The target is the stress-response A/B barrel domain-containing protein HS1-like, from Asparagales.

Target sequence: MEEVPKSVGAYRHIILAKMKDDVEPEEFEQIMKAFANLPTLIPQIKSLHWGRDESVKNKTQGFTHIVEVTFDSHEDIAIYYDHPAHIKFAWELFPVVEDYLVINYKPTTSVEIPQKNNNNNSSS

Starting minibinder sequence: MKKFNKEFLKEEFPSLSDEAIDEILEIFEKMVKAKNSKDRKEGLIELYKLFEKYKVPEEIRHAIAYAMIRSVFEEKKKLKRQ

This is the structural model for those sequences.
């Protein structure tokens, strides 16, 4: 069982994907499971998570699948991109993806915004 | 910005023959136009066979394939009528 990294400042590499129409629902999951050992192969990866959008769909612009990879720095992302294991992963995803977006960011936790914990507090 | 064309392939992969480059570009166009995952997978198979046919050095195969993958998405965006 792997927890989402909670370290402040972890650099996040987010891929949102839109799948091609002929892709079976389980195909994305099968690919991700086949590459779940990427963090073992690429030490720069600090965490790897994926999932499907569970919203009511009208607000995702068709991007329904998410891959989240975290790193210590943006330099580590460059090492990841060029790593043979990542290239093989990209090769397996390419045929099933209609379009994708990439966002890299470093979470801000030093801001005193009422970013209180997520709502999973009491009463949820 | 970076167009996936003959000039690019000659500059980035000088060991490729003109014939290999022409076939790579044909596969690229097919992948840009592919409407489903099956046709995309066929294009990748063709690319792999091309690498064997022309004895493309192993160490540049991934670089060519990766450049093609990224360029397909960029080219599709350009071809979308807005």
């Amino acid at each position: 069982m792997e927890e989402v990294p909670k370290s402040v400042g972890a650099y996040r590499h987010i891929i949102l994907a839109k799948m091609k129409d002929d892709v079976e629902p389980e195909e994305f999951e099968q690919i991700m499971k086949a590459f779940a050992n990427l963090p073992t192969l690429i030490p720069q990866i600090k965490s790897l998570h994926w999932g499907r959008d569970e919203s009511v769909k009208n607000k995702t612009q068709g991007f329904t699948h998410i891959v989240e990879v975290t790193f210590d720095s943006h330099e580590d992302i460059a090492i990841y991109y060029d790593h043979p294991a990542h290239i093989k992963f990209a090769w397996e995803l390419f045929p099933v993806v209609e379009d994708y977006l990439v966002i890299n960011y470093k979470p801000t936790t030093s801001v005193e915004i009422p970013q209180k914990n997520n709502n999973n507090n009491s009463s949820s | 910005m970076k167009k996936f064309n003959k000039e690019f392939l000659k500059e980035e992969f000088p060991s490729l023959s003109d014939e290999a480059i022409d076939e790579i570009l044909e596969i690229f166009e097919k992948m840009v136009k592919a409407k489903n995952s099956k046709d995309r997978k066929e294009g990748l198979i063709e690319l792999y066979k091309l690498f064997e046919k022309y004895k493309v050095p192993e160490e540049i195969r991934h670089a060519i394939a990766y450049a093609m993958i990224r360029s397909v998405f960029e080219e599709k965006k350009k071809l979308k009528r807005q």

Every structure here is computed rather than measured, and so is every verdict on whether a swap strengthens binding, weakens it or leaves it alone.

We begin with N36E, in a loop of the binder, and K38V, early in its helix 3. Predicted affinity is lower. N36 rests against the target's D22, and a glutamate there sets one negative charge beside another. The backbone of K38 hydrogen-bonds to the same aspartate, which the valine hardly reaches. Either change could be costly, so we keep the starting design as the parent sequence.

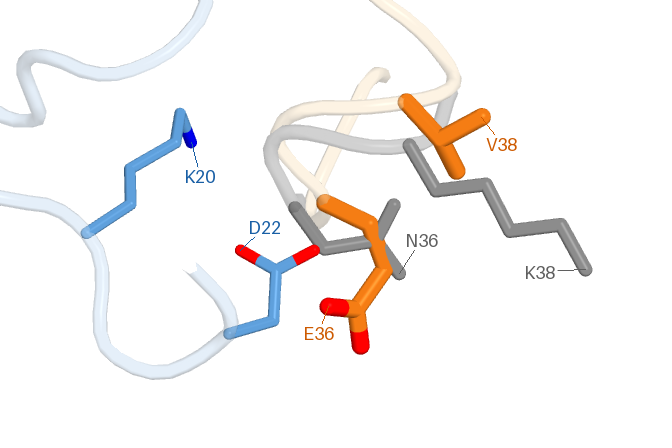
N36E and K38V near the target's K20 and D22, with old side chains in gray, new ones in orange and target residues in blue. These views use one predicted model apiece and draw its polar contacts as dashes; the text counts only contacts that most of the models share.

The next candidate carries F73V, in helix 4, and computed binding goes down. The phenylalanine lies across the target's F94, V97, D99 and Y100, while valine reaches only F94 and Y100. Elsewhere, the binder's K80 gains a salt bridge to target E98, but its A34 loses a backbone hydrogen bond to target K20. Valine is probably too small to cover this largely nonpolar patch.

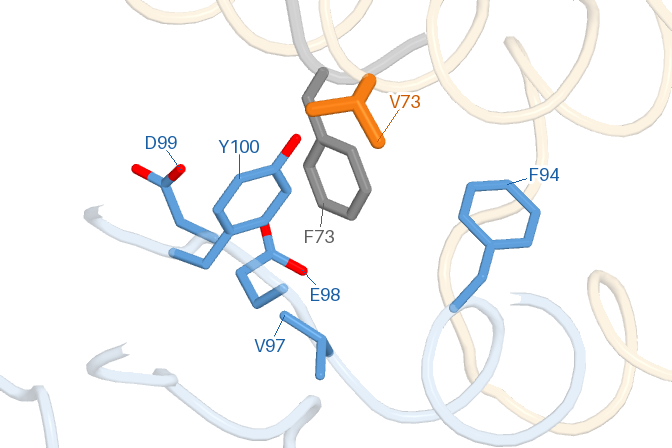
F73V with target residues F94, V97, E98, D99 and Y100.

One turn along the same helix, K76H leaves predicted affinity about the same. The lysine forms a salt bridge with target E98 and hydrogen-bonds to its backbone, but also sits near the like charge of target K20. Histidine avoids that repulsion and still hydrogen-bonds to E98, while the binder's K77 and K80 form salt bridges with target D99 and E98. Gains and losses seem to cancel, and the parent sequence stands.

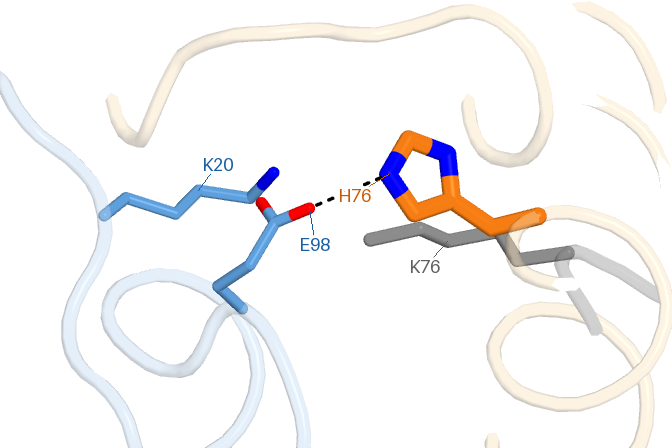
K76H with the target's K20 and E98.

Now take S37N and L47M, both in helix 3. Computed binding goes down sharply, and the candidate has no reliable placement on the target. In the parent sequence, S37 nestles against target K20 and V96 and hydrogen-bonds to D22 through both backbone and side chain, while L47 leans on target W91. Asparagine may be too bulky for the serine's niche, but we cannot separate its effect from the methionine's.

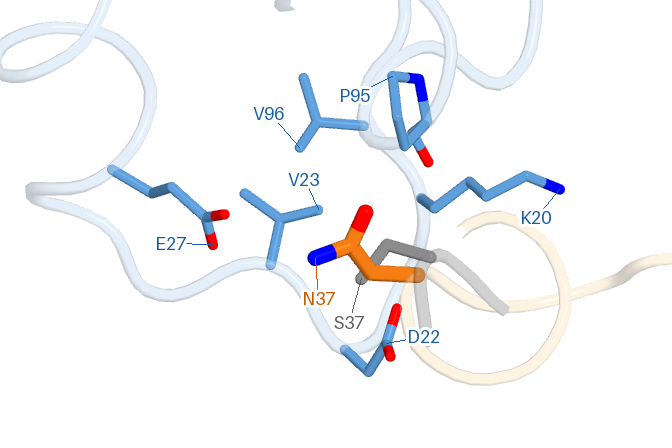
S37N, laid onto the parent sequence's pose, with target K20, D22, E27, P95 and V96.

With L44I and L47R, again in helix 3, predicted affinity is far lower. The binder's L44 normally fits against target W91, F94 and P95, with L47 also on W91. Isoleucine branches closer to the backbone, and arginine brings a charge to a nonpolar contact. Either might spoil the fit, though no dependable complex emerges to show us how.

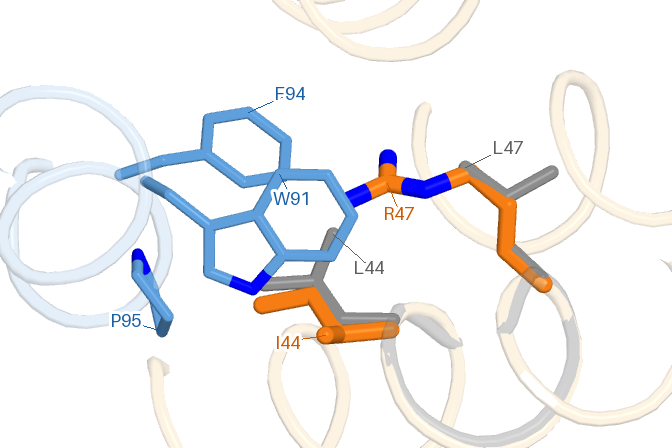
L44I and L47R, overlaid on the parent sequence's pose, with target W91, F94 and P95.

Back in helix 4, F73K sends computed binding steeply down. The binding arrangement becomes too uncertain to read new contacts from. We do know that the phenylalanine covers target F94, V97, D99 and Y100, and a flexible, charged chain is probably a poor substitute for that flat ring, even with acidic residues nearby.

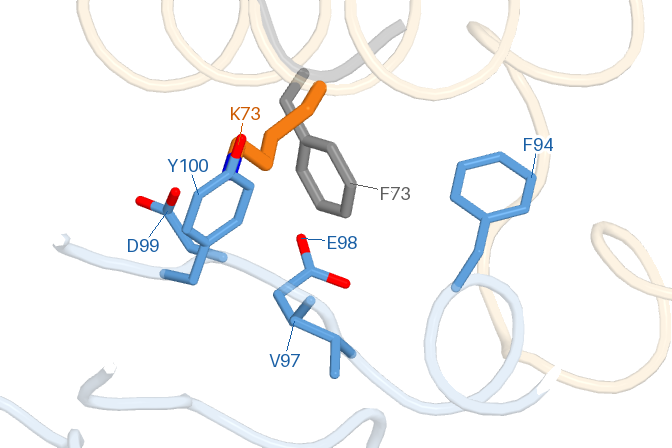
F73K, placed on the parent sequence's pose, with target F94, V97, E98, D99 and Y100.

This candidate combines R61Q and Y66L, both in helix 4. Predicted affinity is higher. Binder position 61 has no lasting contact with the target as either residue. At 66, the tyrosine touches target H86, whereas the leucine lies against I87. The binder's H62 also picks up target P84, and its I69 picks up A90. That suggests a snugger fit along this target helix, although neither swap can claim the credit alone. Both enter the new parent sequence.

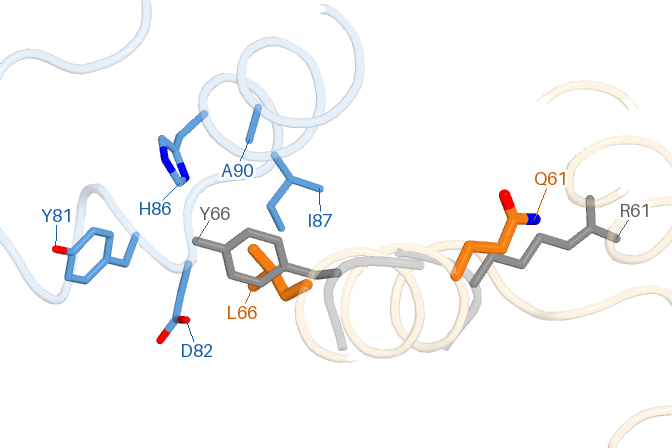
Y66L and R61Q with target Y81, D82, H86, I87 and A90.

On that background we make L47H in helix 3 and F73K in helix 4, and computed binding goes down. The histidine still touches target W91. The lysine lies along target Y100 and hydrogen-bonds to its backbone, but gives up the ring's contacts with F94 and V97. The binder also loses hydrogen bonds from A34 to target K20 and from Y48 to target W91, and its L44 comes away from F94. The loss of nonpolar packing may outweigh the new hydrogen bond.

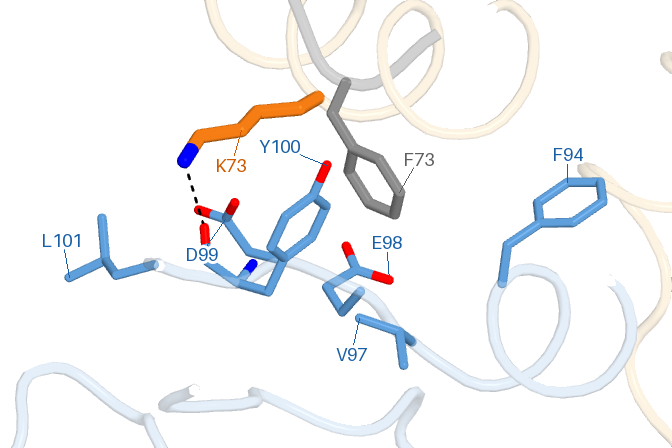
F73K with target F94, V97, E98, D99, Y100 and L101.

What about F73K by itself on this parent sequence? Predicted affinity is much lower, and once more there is no trustworthy bound structure. Removing the ring from target F94, V97 and Y100 is the likely cause. The contacts do not explain why the drop is milder when L47H comes along.

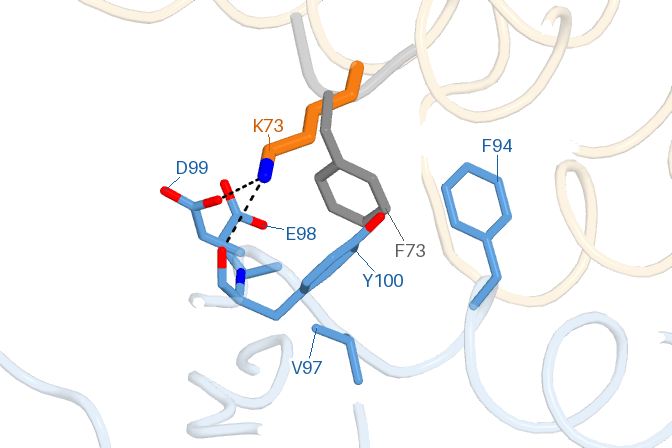
F73K beside the target's F94 and its stretch from V97 to Y100.

Next come S37N, at the start of helix 3, and H62N, in helix 4. Computed binding goes down a long way, with no convincing position found for the binder. The swaps replace the serine that hydrogen-bonds to target D22 and the histidine that rests on target P84 and I87. Both S37N candidates have dropped sharply, which casts suspicion on that swap, but each carries a second change.

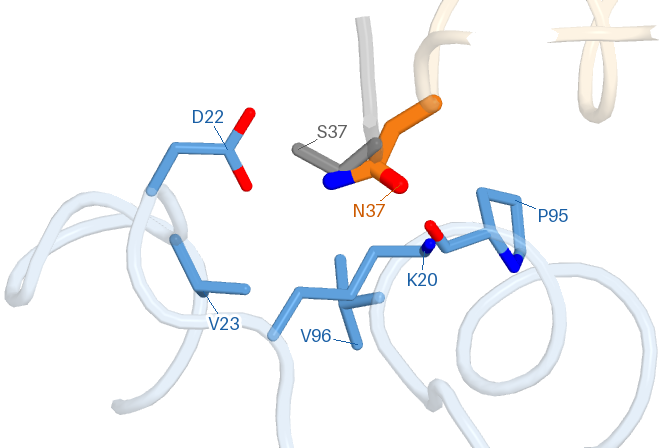
S37N with target K20, D22, V23, P95 and V96.

We pair L44M in helix 3 with L66Q in helix 4, and computed binding goes up. Methionine keeps the leucine's contacts with target W91, F94 and P95, offering a flexible chain that is still nonpolar. Glutamine stays against target I87 and adds hydrogen bonds to D82 and the backbone of Y81. Its amide seems well suited to this polar edge, though the methionine may contribute too. We carry both forward in the parent sequence.

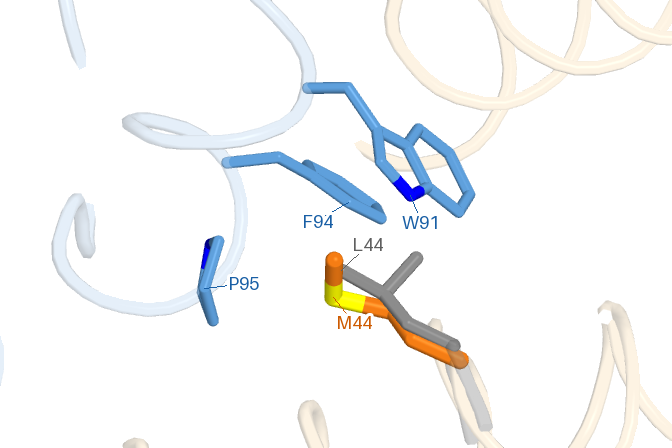
L44M with the target's W91, F94 and P95.

Predicted affinity is higher when we introduce H62Y in helix 4. In the current parent sequence, the histidine touches only target I87, while tyrosine spreads over P84, I87 and K88. The larger ring probably buries more of this helix face, where proline, isoleucine and the hydrocarbon stem of lysine all offer nonpolar surface. This swap is made alone, so the gain belongs to it, and it joins the parent sequence.

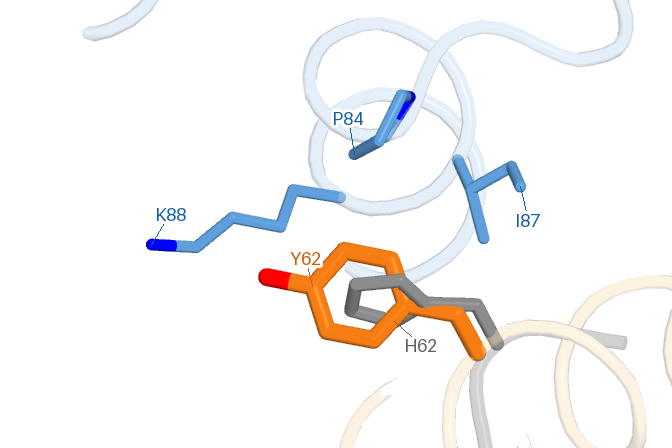
H62Y with the target's P84, I87 and K88.

Returning to the start of helix 3, we try S37L, and predicted affinity is lower. The serine now touches target K20 and hydrogen-bonds to the backbone of P95, with its own backbone bonded to D22. Leucine keeps the D22 bond but exchanges the rest for packing against E27 and P95. The binder's R40 gains a salt bridge to target D22, and its M31 reaches target W91. However, binder A34 loses its hydrogen bond to K20, and binder N36 and K38 let go of D22. The larger side chain appears to pry apart this close meeting of loops.

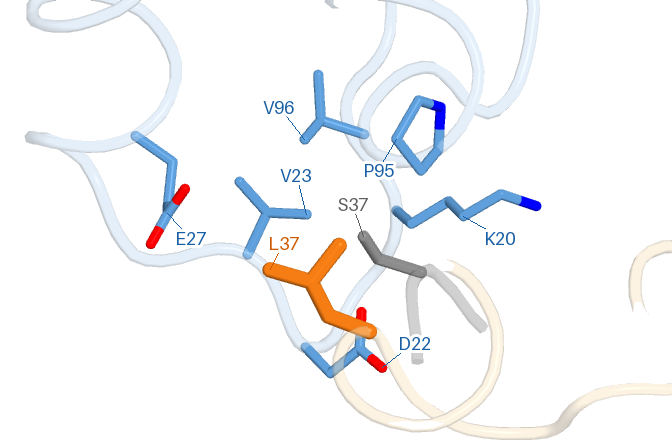
S37L with target K20, D22, V23, E27, P95 and V96.

For K76R, in helix 4, computed binding is essentially unchanged. Arginine retains the salt bridge with target E98 and the unfavorable closeness to target K20. It loses the hydrogen bond to the E98 backbone, while the binder's F73 comes to touch E98. This looks like an even trade, so the lysine stays.

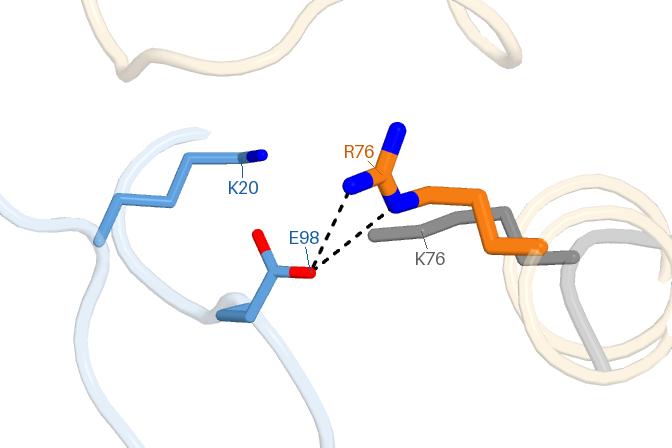
K76R with the target's K20 and E98.

Making Y48H in helix 3 together with K76R also leaves predicted affinity about level. The tyrosine packs against target W91 and hydrogen-bonds to it, whereas histidine makes no persistent contact. The arginine behaves as before, paired with target E98. Since K76R alone is neutral, the contact from Y48 seems dispensable here. We keep the parent sequence.

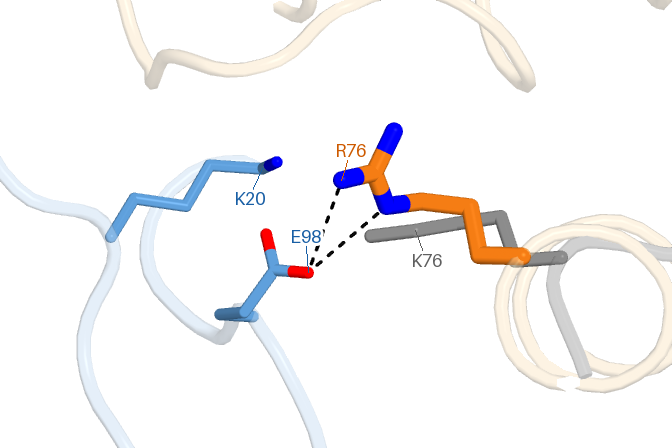
K76R shown beside target residues K20 and E98.

When S37L in helix 3 accompanies K76R in helix 4, computed binding goes down markedly. Leucine again packs against target P95 in place of the serine's hydrogen bond, and binder A34, N36 and K38 lose their hold on target K20 and D22. This time the arginine also lacks its salt bridge to target E98, yet remains near K20. That may be why the drop exceeds the one for S37L alone, despite new bonds from binder R40 to target D22 and P95. A swap that is neutral by itself need not be neutral in combination.

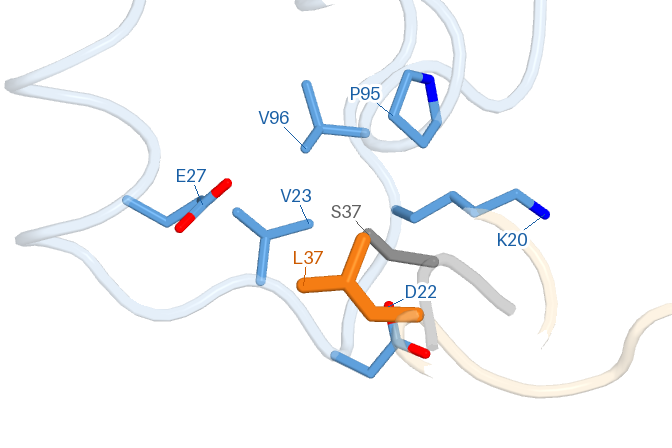
S37L among the target's K20, D22, V23, E27, P95 and V96.

With S37L and G43V, both in helix 3, predicted affinity is far lower. The leucine brings the familiar rearrangement: binder R40 gains contacts, while A34, N36 and K38 release target K20 and D22. Neither glycine nor valine at binder position 43 makes steady contact with the target, so the interface does not explain the extra loss. Valine might crowd the binder's own core.

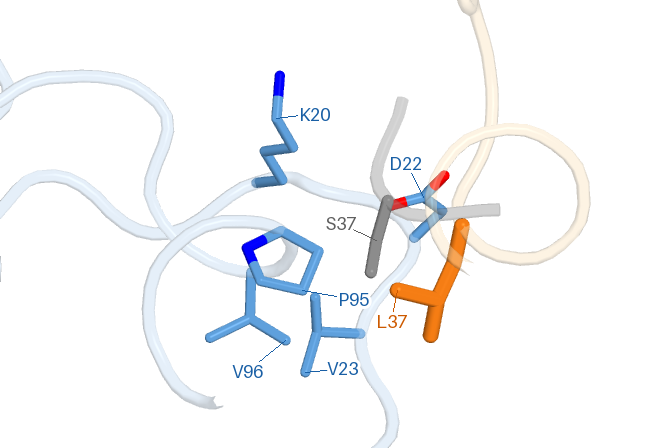
S37L next to target K20, D22, V23, P95 and V96.

The best design is therefore the parent sequence reached with H62Y. It differs from the start by L44M, R61Q, H62Y and Y66Q, the last by way of leucine. Its predicted affinity is far higher than the starting design's, and its interface is modelled with confidence.

Final sequence: MKKFNKEFLKEEFPSLSDEAIDEILEIFEKMVKAKNSKDRKEGMIELYKLFEKYKVPEEIQYAIAQAMIRSVFEEKKKLKRQ

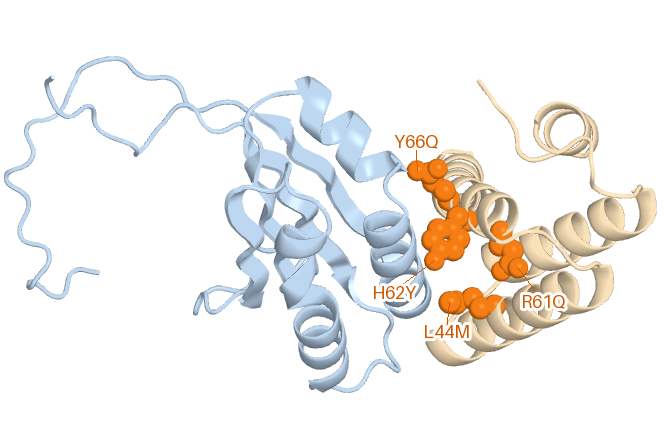
The final complex, with the target in pale blue, the binder in pale orange and the side chains that differ from the start as orange spheres.

So what does this target want? The predictions favor a nonpolar center over its W91, F94 and P95, supplied by binder M31, M44, L47, A65, I69 and V72, with the ring of F73 extending to target V97 and Y100. Along the target's helix, they favor a large aromatic at binder position 62, covering P84, I87 and K88, and are consistent with a glutamine at 66 that hydrogen-bonds to Y81 and D82.

At the loop bearing target K20 and D22, they favor a small serine at binder position 37, with close backbone contacts around it. Binder R40 hydrogen-bonds to the target's backbone and K41 pairs with target E27 in the final model, though neither is varied here. Position 76, facing target E98, accepts lysine, arginine or histidine, and 48 tolerates histidine. The predictions argue most clearly against shrinking or charging position 73 and enlarging 37. More tentatively, because these swaps come only in pairs, they discourage an acid at 36 beside target D22, isoleucine at 44, a polar or charged residue at 47, and valine at 38 or 43.